User: The target is an AraC family transcriptional regulator from Synechococcaceae.

Target sequence: MAYTAQPLDRYEGHRIILKAIHYFSEHYAEALTIPKLSRDLRISLIHLEAAFDLLKGKTAHQALIDYRLSRLCDQMSHDPSAHIGQLLARCGLQDEGHSLFSAFHHANEAFISCFGIDLVEFHQQCCLAELARLQRPQGPFSDDSAPLHGTPSHQTRLMTRFHRPV

Starting minibinder: MRRPPVVLGVIFKRGRYLIETAYFEGGSVYVDREVARSREELKAALRRVLRRLRRELRRNPDGGRELRINIRFIERVLEILDR

In silico complex, binder last:
């Protein structure tokens, strides 16, 4: 398909997005850059960004961040007792050169932008749901959609706070 | 810059409750983990933290979004534990 600034047809854009999302699923926690994604997939930066603009309405970098945030939601929902700093690191949301406080601040801003709610509040909601489950006798269960627990995807949020070292 | 302590979470692990609180001194963060082995120990610890956070919010009502989030969290945990 075209290797220049040619318009991208939707079929080829969809194929590019599927390849990129599959790559994210394997590498999102790593120090991944969009130029590296482009090289590894052998898709030009121009076509990669055109596909994300056309089909997702965002840059490839923003798509990576949103993917990482969705993984964070899933991990918090499944393991609300995990320390939030560990969760950020496991989701690729803490860079080696940044303090935990800085990483948390940036993740929270992105989380609010992506989901409309504070990361602390989401994590606290996950903790509350777990505590409520542990305090109730298990009777005949309801088969209704799970609330926060057991629901994959972009659920609402909780968090902890760390203050950065100097 | 000195900041008030913040309740980071109440975590249930290996049959015990862990209360994590961050303290901010001299540009550093210290995380304290208090263990509660019973519902009553946990409630007592949470009530102590709640009183401290409410006092800090009264002293600085405008800067307290984070304090209000943590206060609501502790109130909700206590509601669950009081059932």
């Amino acid at each position: 398909m075209a290797y220049t600034a040619q318009p991208l047809d939707r079929y080829e854009g969809h194929r590019i997005i599927l390849k990129a999302i599959h790559y994210f699923s394997e590498h999102y926690a790593e120090a991944l850059t969009i130029p590296k994604l482009s090289r590894d997939l052998r898709i030009s930066l121009i076509h990669l960004e055109a596909a994300f603009d056309l089909l997702k309405g965002k840059t490839a970098h923003q798509a990576l961040i949103d993917y990482r945030l969705s993984r964070l939601c899933d991990q918090m929902s499944h393991d609300p007792s995990a320390h939030i700093g560990q969760l950020l690191a496991r989701c690729g949301l803490q860079d080696e050169g940044h303090s935990l406080f800085s990483a948390f601040h940036h993740a929270n801003e992105a989380f609010i932008s992506c989901f409309g709610i504070d990361l602390v509040e989401f994590h606290q909601q996950c903790c509350l749901a777990e505590l409520a489950r542990l305090q109730r006798p298990q009777g005949p269960f309801s088969d209704d959609s799970a609330p926060l627990h057991g629901t994959p995807s972009h659920q609402t949020r909780l968090m902890t706070r760390f203050h950065r070292p100097v | 810059m000195r900041r008030p302590p913040v309740v980071l979470g109440v975590i249930f692990k290996r049959g015990r409750y862990l209360i994590e609180t961050a303290y901010f001194e001299g540009g550093s963060v210290y995380v304290d983990r208090e263990v509660a082995r019973s519902r009553e120990e946990l409630k007592a610890a949470l009530r102590r933290v709640l009183r401290r956070l409410r006092r800090e919010l009264r002293r600085n009502p405008d800067g307290g979004r984070e304090l209000r989030i943590n206060i609501r969290f502790i109130e909700r945990v206590l509601e669950i534990l009081d059932r």

All structures and binding effects here are computed, not measured.

Is L8P+A22L+G27K predicted to harm or help the complex?

Reply: Harm it, so the starting design remains the incumbent, the best so far. Binder L8 originally rests against target T160 and R161, while A22 and G27 make no steady contact. The variant cannot be placed reliably. Proline may disrupt the first strand, though its effect is not isolated.

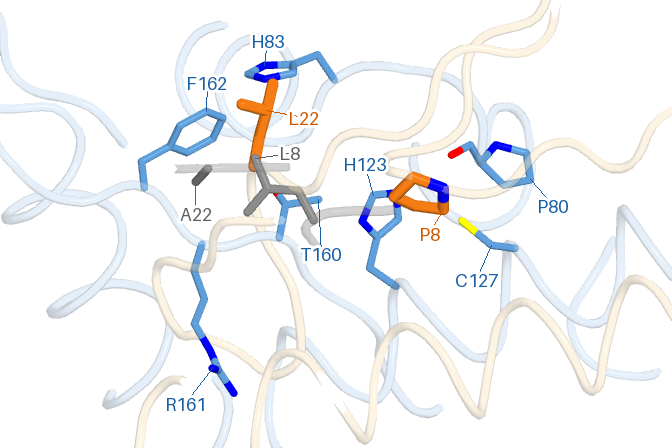
L8P and A22L are overlaid on the earlier pose near target H83, T160 and R161, with old side chains gray, new ones orange and target residues blue. Dashes in these pictures mark polar contacts in a single prediction; the description keeps to bonds found in a majority of the models.

User: How does A22L+V29E compare with the incumbent in predicted affinity?

Reply: It outperforms it, and both substitutions carry forward. The binder shifts: L22 grazes target H83 and I84, and position 29, on the third strand, trades target F162 for L100. Binder Y17 loses target L131. These contacts do not clearly explain the gain.

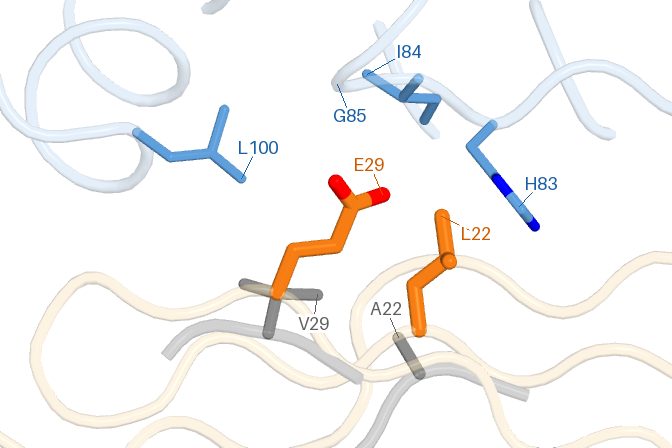
V29E and A22L appear near target H83, I84 and L100, with the old binder overlaid on the new pose.

User: Is M1Y+I80Y expected to bind more strongly than the incumbent?

Reply: No, more weakly. Binder M1 has no steady contact, but I80, on the second helix, lies against target L131 and Q135. No dependable pose emerges, perhaps because tyrosine is too bulky at 80.

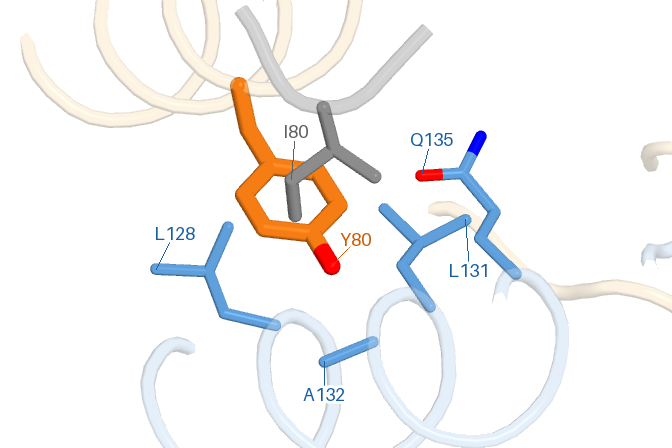
I80Y is shown with target L128, L131, A132 and Q135.

User: Is R39K+I69R harmful or helpful?

Reply: Neither; it is predicted to be roughly neutral and is not kept. Binder I69 touches target E121; in a shifted pose, R69 retains that contact, adds V120 and forms a salt bridge with D118. Meanwhile, binder R39's hydrogen bond to target Q135 dwindles to a glancing contact with lysine. Gain and loss may cancel.

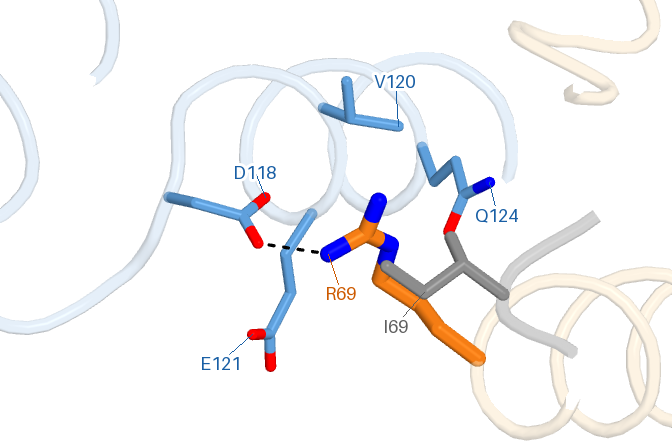
I69R is shown with target D118, V120 and E121.

User: How does F12S+R65M+V77T compare with the incumbent?

Reply: Its predicted affinity falls far short. Binder F12 and V77 cover target L134 and L131 respectively, and binder R65 pairs with target D118. The variant has no reliable placement, plausibly because it gives up both hydrophobic packing and a charge pair.

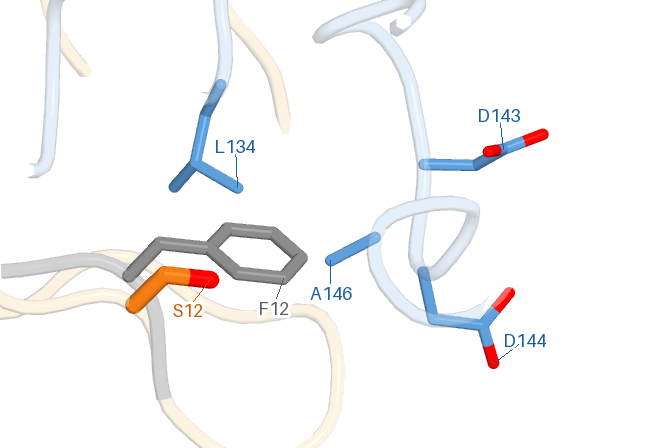
F12S is overlaid on the earlier pose near target L134.

User: Is R39M+V77F a stronger binder in the predictions?

Reply: No, far weaker. Methionine cannot replace binder R39's hydrogen bond to target Q135, and phenylalanine may crowd target L131 where valine fits. With no trustworthy pose, both explanations are inferences.

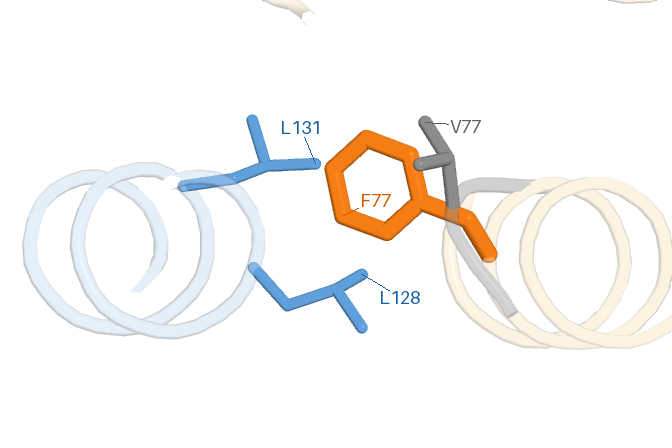
V77F is overlaid on the earlier pose beside target L128 and L131.

User: Does M1V+E29H+R76W harm or help the complex?

Reply: It is predicted to harm it greatly. In the incumbent, binder E29 meets target L100 and binder R76 lies along target L128, while M1 has no steady partner. The new rings may fit poorly, but the variant's placement is too uncertain to tell.

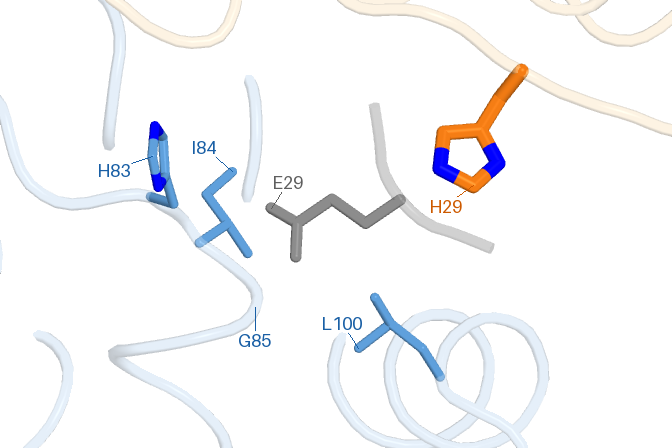
E29H is overlaid on the earlier pose near target H83 and L100.

User: Where does V31E+I69R+L81Y stand against the incumbent?

Reply: It far outperforms it in predicted affinity, and all three substitutions carry forward. Binder L81 has no steady contact, whereas Y81 reaches target L131 and Q135, hydrogen bonding to the latter. Binder R69 again adds target V120 and a salt bridge to D118, which binder R65 relinquishes. The pose shifts, bringing binder V10 onto target L131, while position 31 still only grazes target H83. Tyrosine's reach and arginine's charge plausibly both contribute, but neither is isolated.

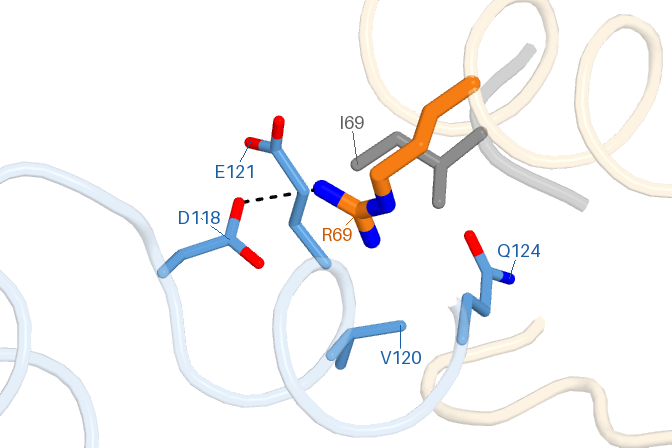
I69R appears among target D118, V120, E121 and Q124.

User: Is V7N+L8A+I11V predicted to bind more strongly?

Reply: No, far more weakly. On the binder's first strand, position 7 moves from target F104 to V120, position 8 keeps its backbone hydrogen bond to target Q124, and position 11 touches target P80 as well as S81. The shift costs binder Y81 its hydrogen bond. Reduced hydrophobic bulk on this strand may be responsible.

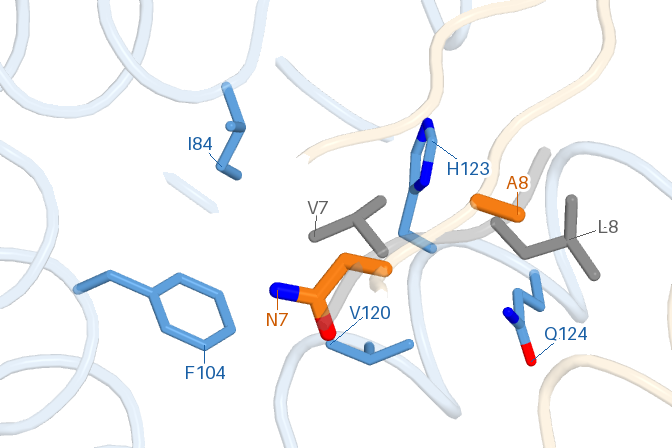
V7N and L8A are shown with target F104, V120 and Q124.

User: Is E29K+R69L+Y81R harmful or helpful?

Reply: Very harmful, by prediction. Binder L69 keeps target V120 but loses E121 and the D118 salt bridge, which binder R65 takes back as the pose shifts. Binder K29 and R81 only brush target L100 and Q135 respectively. The restored bridge apparently cannot offset three diminished sites.

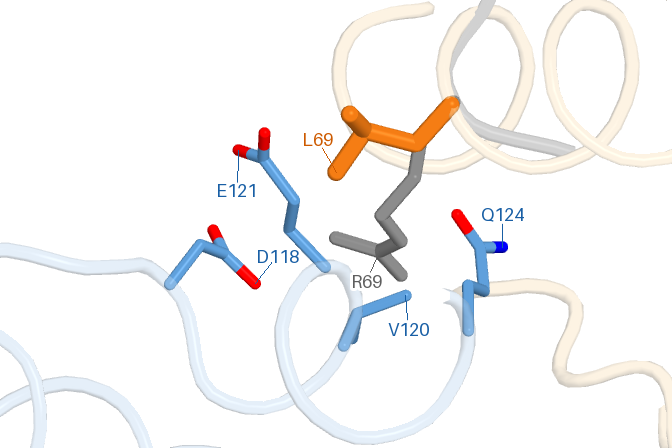
R69L appears near target D118, V120 and E121, with the old binder overlaid on the new pose.

User: How does R39K+I80V+Y81L compare in modelled affinity?

Reply: It falls short of the incumbent. Binder K39 preserves the hydrogen bond to target Q135, and position 80 keeps target A132 while exchanging Q135 for L131. Binder L81 merely grazes Q135, losing tyrosine's packing and hydrogen bond. That loss may outweigh binder V77's new contact with target L128 in the shifted pose.

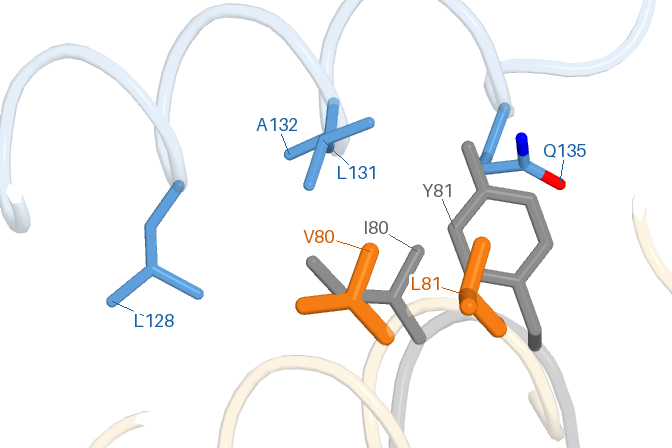
I80V and Y81L are shown with target L131, A132 and Q135.

User: Is L22E+F73W+Y81W expected to be a stronger binder?

Reply: No, far weaker. Binder F73 nestles against target Q124, C127 and L128, and binder Y81 against L131 and Q135 on the same target helix. Tryptophans may overfill these sites, while E22 puts a charge where leucine grazes target H83. No credible pose is available to distinguish these possibilities.

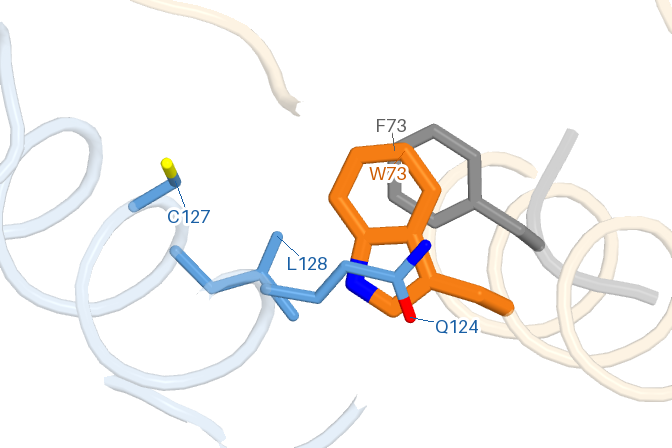
F73W is shown with target Q124, C127 and L128.

User: Does R2P+I11V harm or help?

Reply: It is predicted to help, and this design becomes the incumbent. Local contacts do not explain why: binder position 2 still has no steady partner, and V11 touches target S81 as isoleucine does. The benefit may be indirect, since the pose shifts and binder E29 gains hydrogen bonds to target S99 and the backbone of L100 and F101.

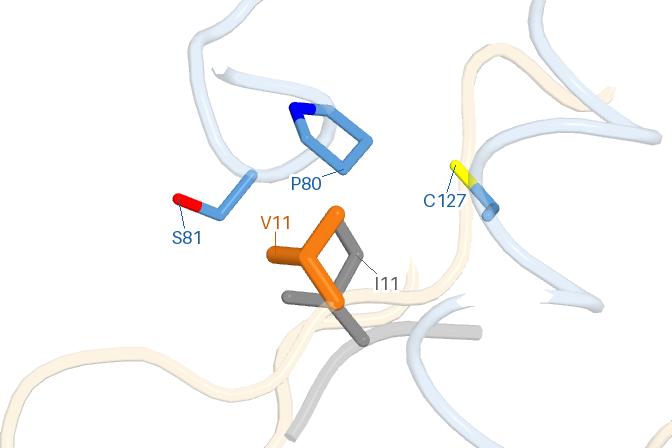
I11V is shown with target P80, S81 and C127.

User: How does R3E+V7D+E25S compare with the incumbent?

Reply: It falls far short in predicted affinity. Binder R3 leans on target F101, binder V7 makes a backbone hydrogen bond to target Q124, and E25 has no steady contact. The variant cannot be placed with confidence. Aspartate favors strands less than valine and may be ill suited to these hydrophobic surroundings.

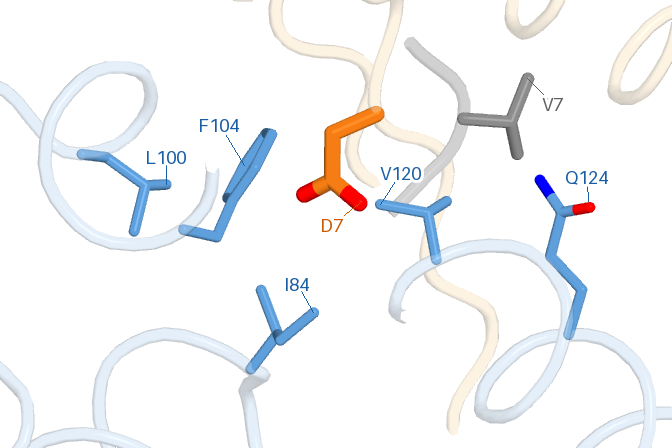
V7D is overlaid on the earlier pose near target F104, V120 and Q124.

User: Is P5V+V7D predicted to bind more strongly?

Reply: No, far more weakly. The binder adopts a different pose. Its V5 meets target L18 and I21, whereas proline has no steady contact, and position 7 leaves target Q124 for I21 and a salt bridge with K56. Both V7D designs fare badly, which casts suspicion on aspartate without isolating it.

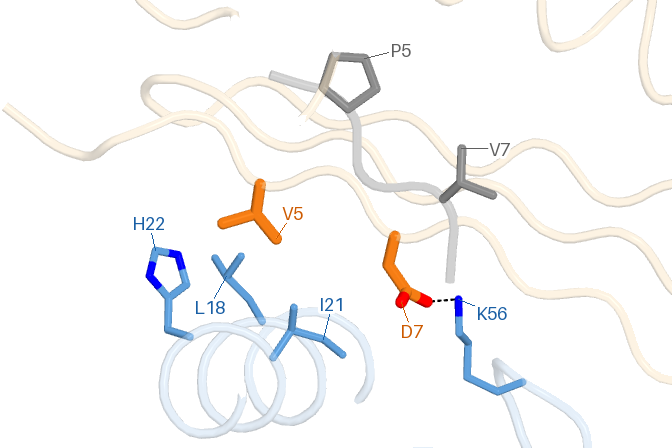
V7D and P5V appear near target L18, I21 and K56, with the old binder overlaid on the new pose.

User: Is L8I+F73I harmful or helpful?

Reply: Very harmful in the prediction. Binder position 8 keeps target I84 and F104 and adds L100, but loses its backbone hydrogen bond to H123. Binder position 73 slides from target Q124, C127 and L128 to D118 and V120. Binder R76 and I80 gain contacts, while V6, V7 and R69 lose some. Isoleucine's branching and the missing ring may unseat strand and helix together.

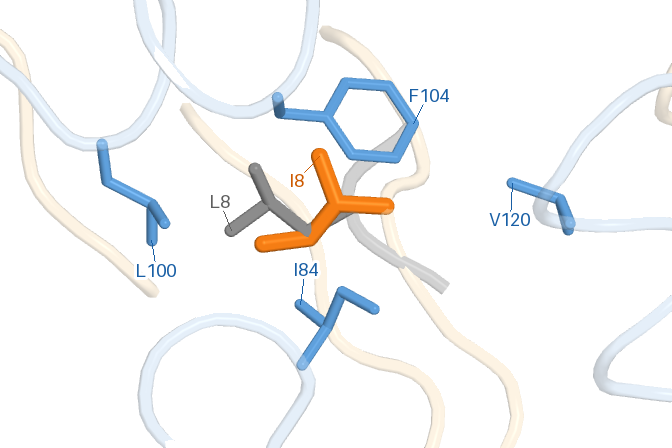
L8I appears near target I84, L100 and F104, with the old binder overlaid on the new pose.

User: Which design is best overall, and what does this target want?

Reply: The best carries R2P+I11V+A22L+V29E+V31E+I69R+L81Y and is predicted to bind far better than the start, with a confidently modelled interface.

Final sequence: MPRPPVVLGVVFKRGRYLIETLYFEGGSEYEDREVARSREELKAALRRVLRRLRRELRRNPDGGRELRRNIRFIERVLEIYDR

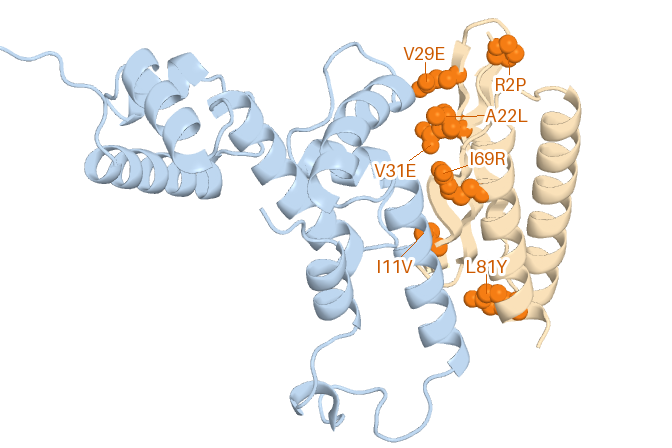
The final complex shows the target in pale blue, the binder in pale orange and side chains that differ from the start as orange spheres.

The predictions favor a hydrophobic first strand: binder V6 and L8 against target F104, binder V10 and F12 against target L131 and L134, and backbone hydrogen bonds from binder V7 and L8 to target Q124 and H123. Nearby, binder L22 and F24 cover target F101, while glutamates at 29 and 31 hydrogen bond to the target's S99–F101 stretch and H83.

On the binder's second helix, they favor arginine at 69 facing target D118 and E121, polar N70 at target Q124, and F73, V77, I80 and Y81 following the target helix from Q124 to Q135.

They disfavor designs with polar residues at binder position 7, larger rings at 73, 76, 77 or 80, or replacements for L8, F73 or Y81. These warnings all come from combined substitutions, so each position's share remains uncertain.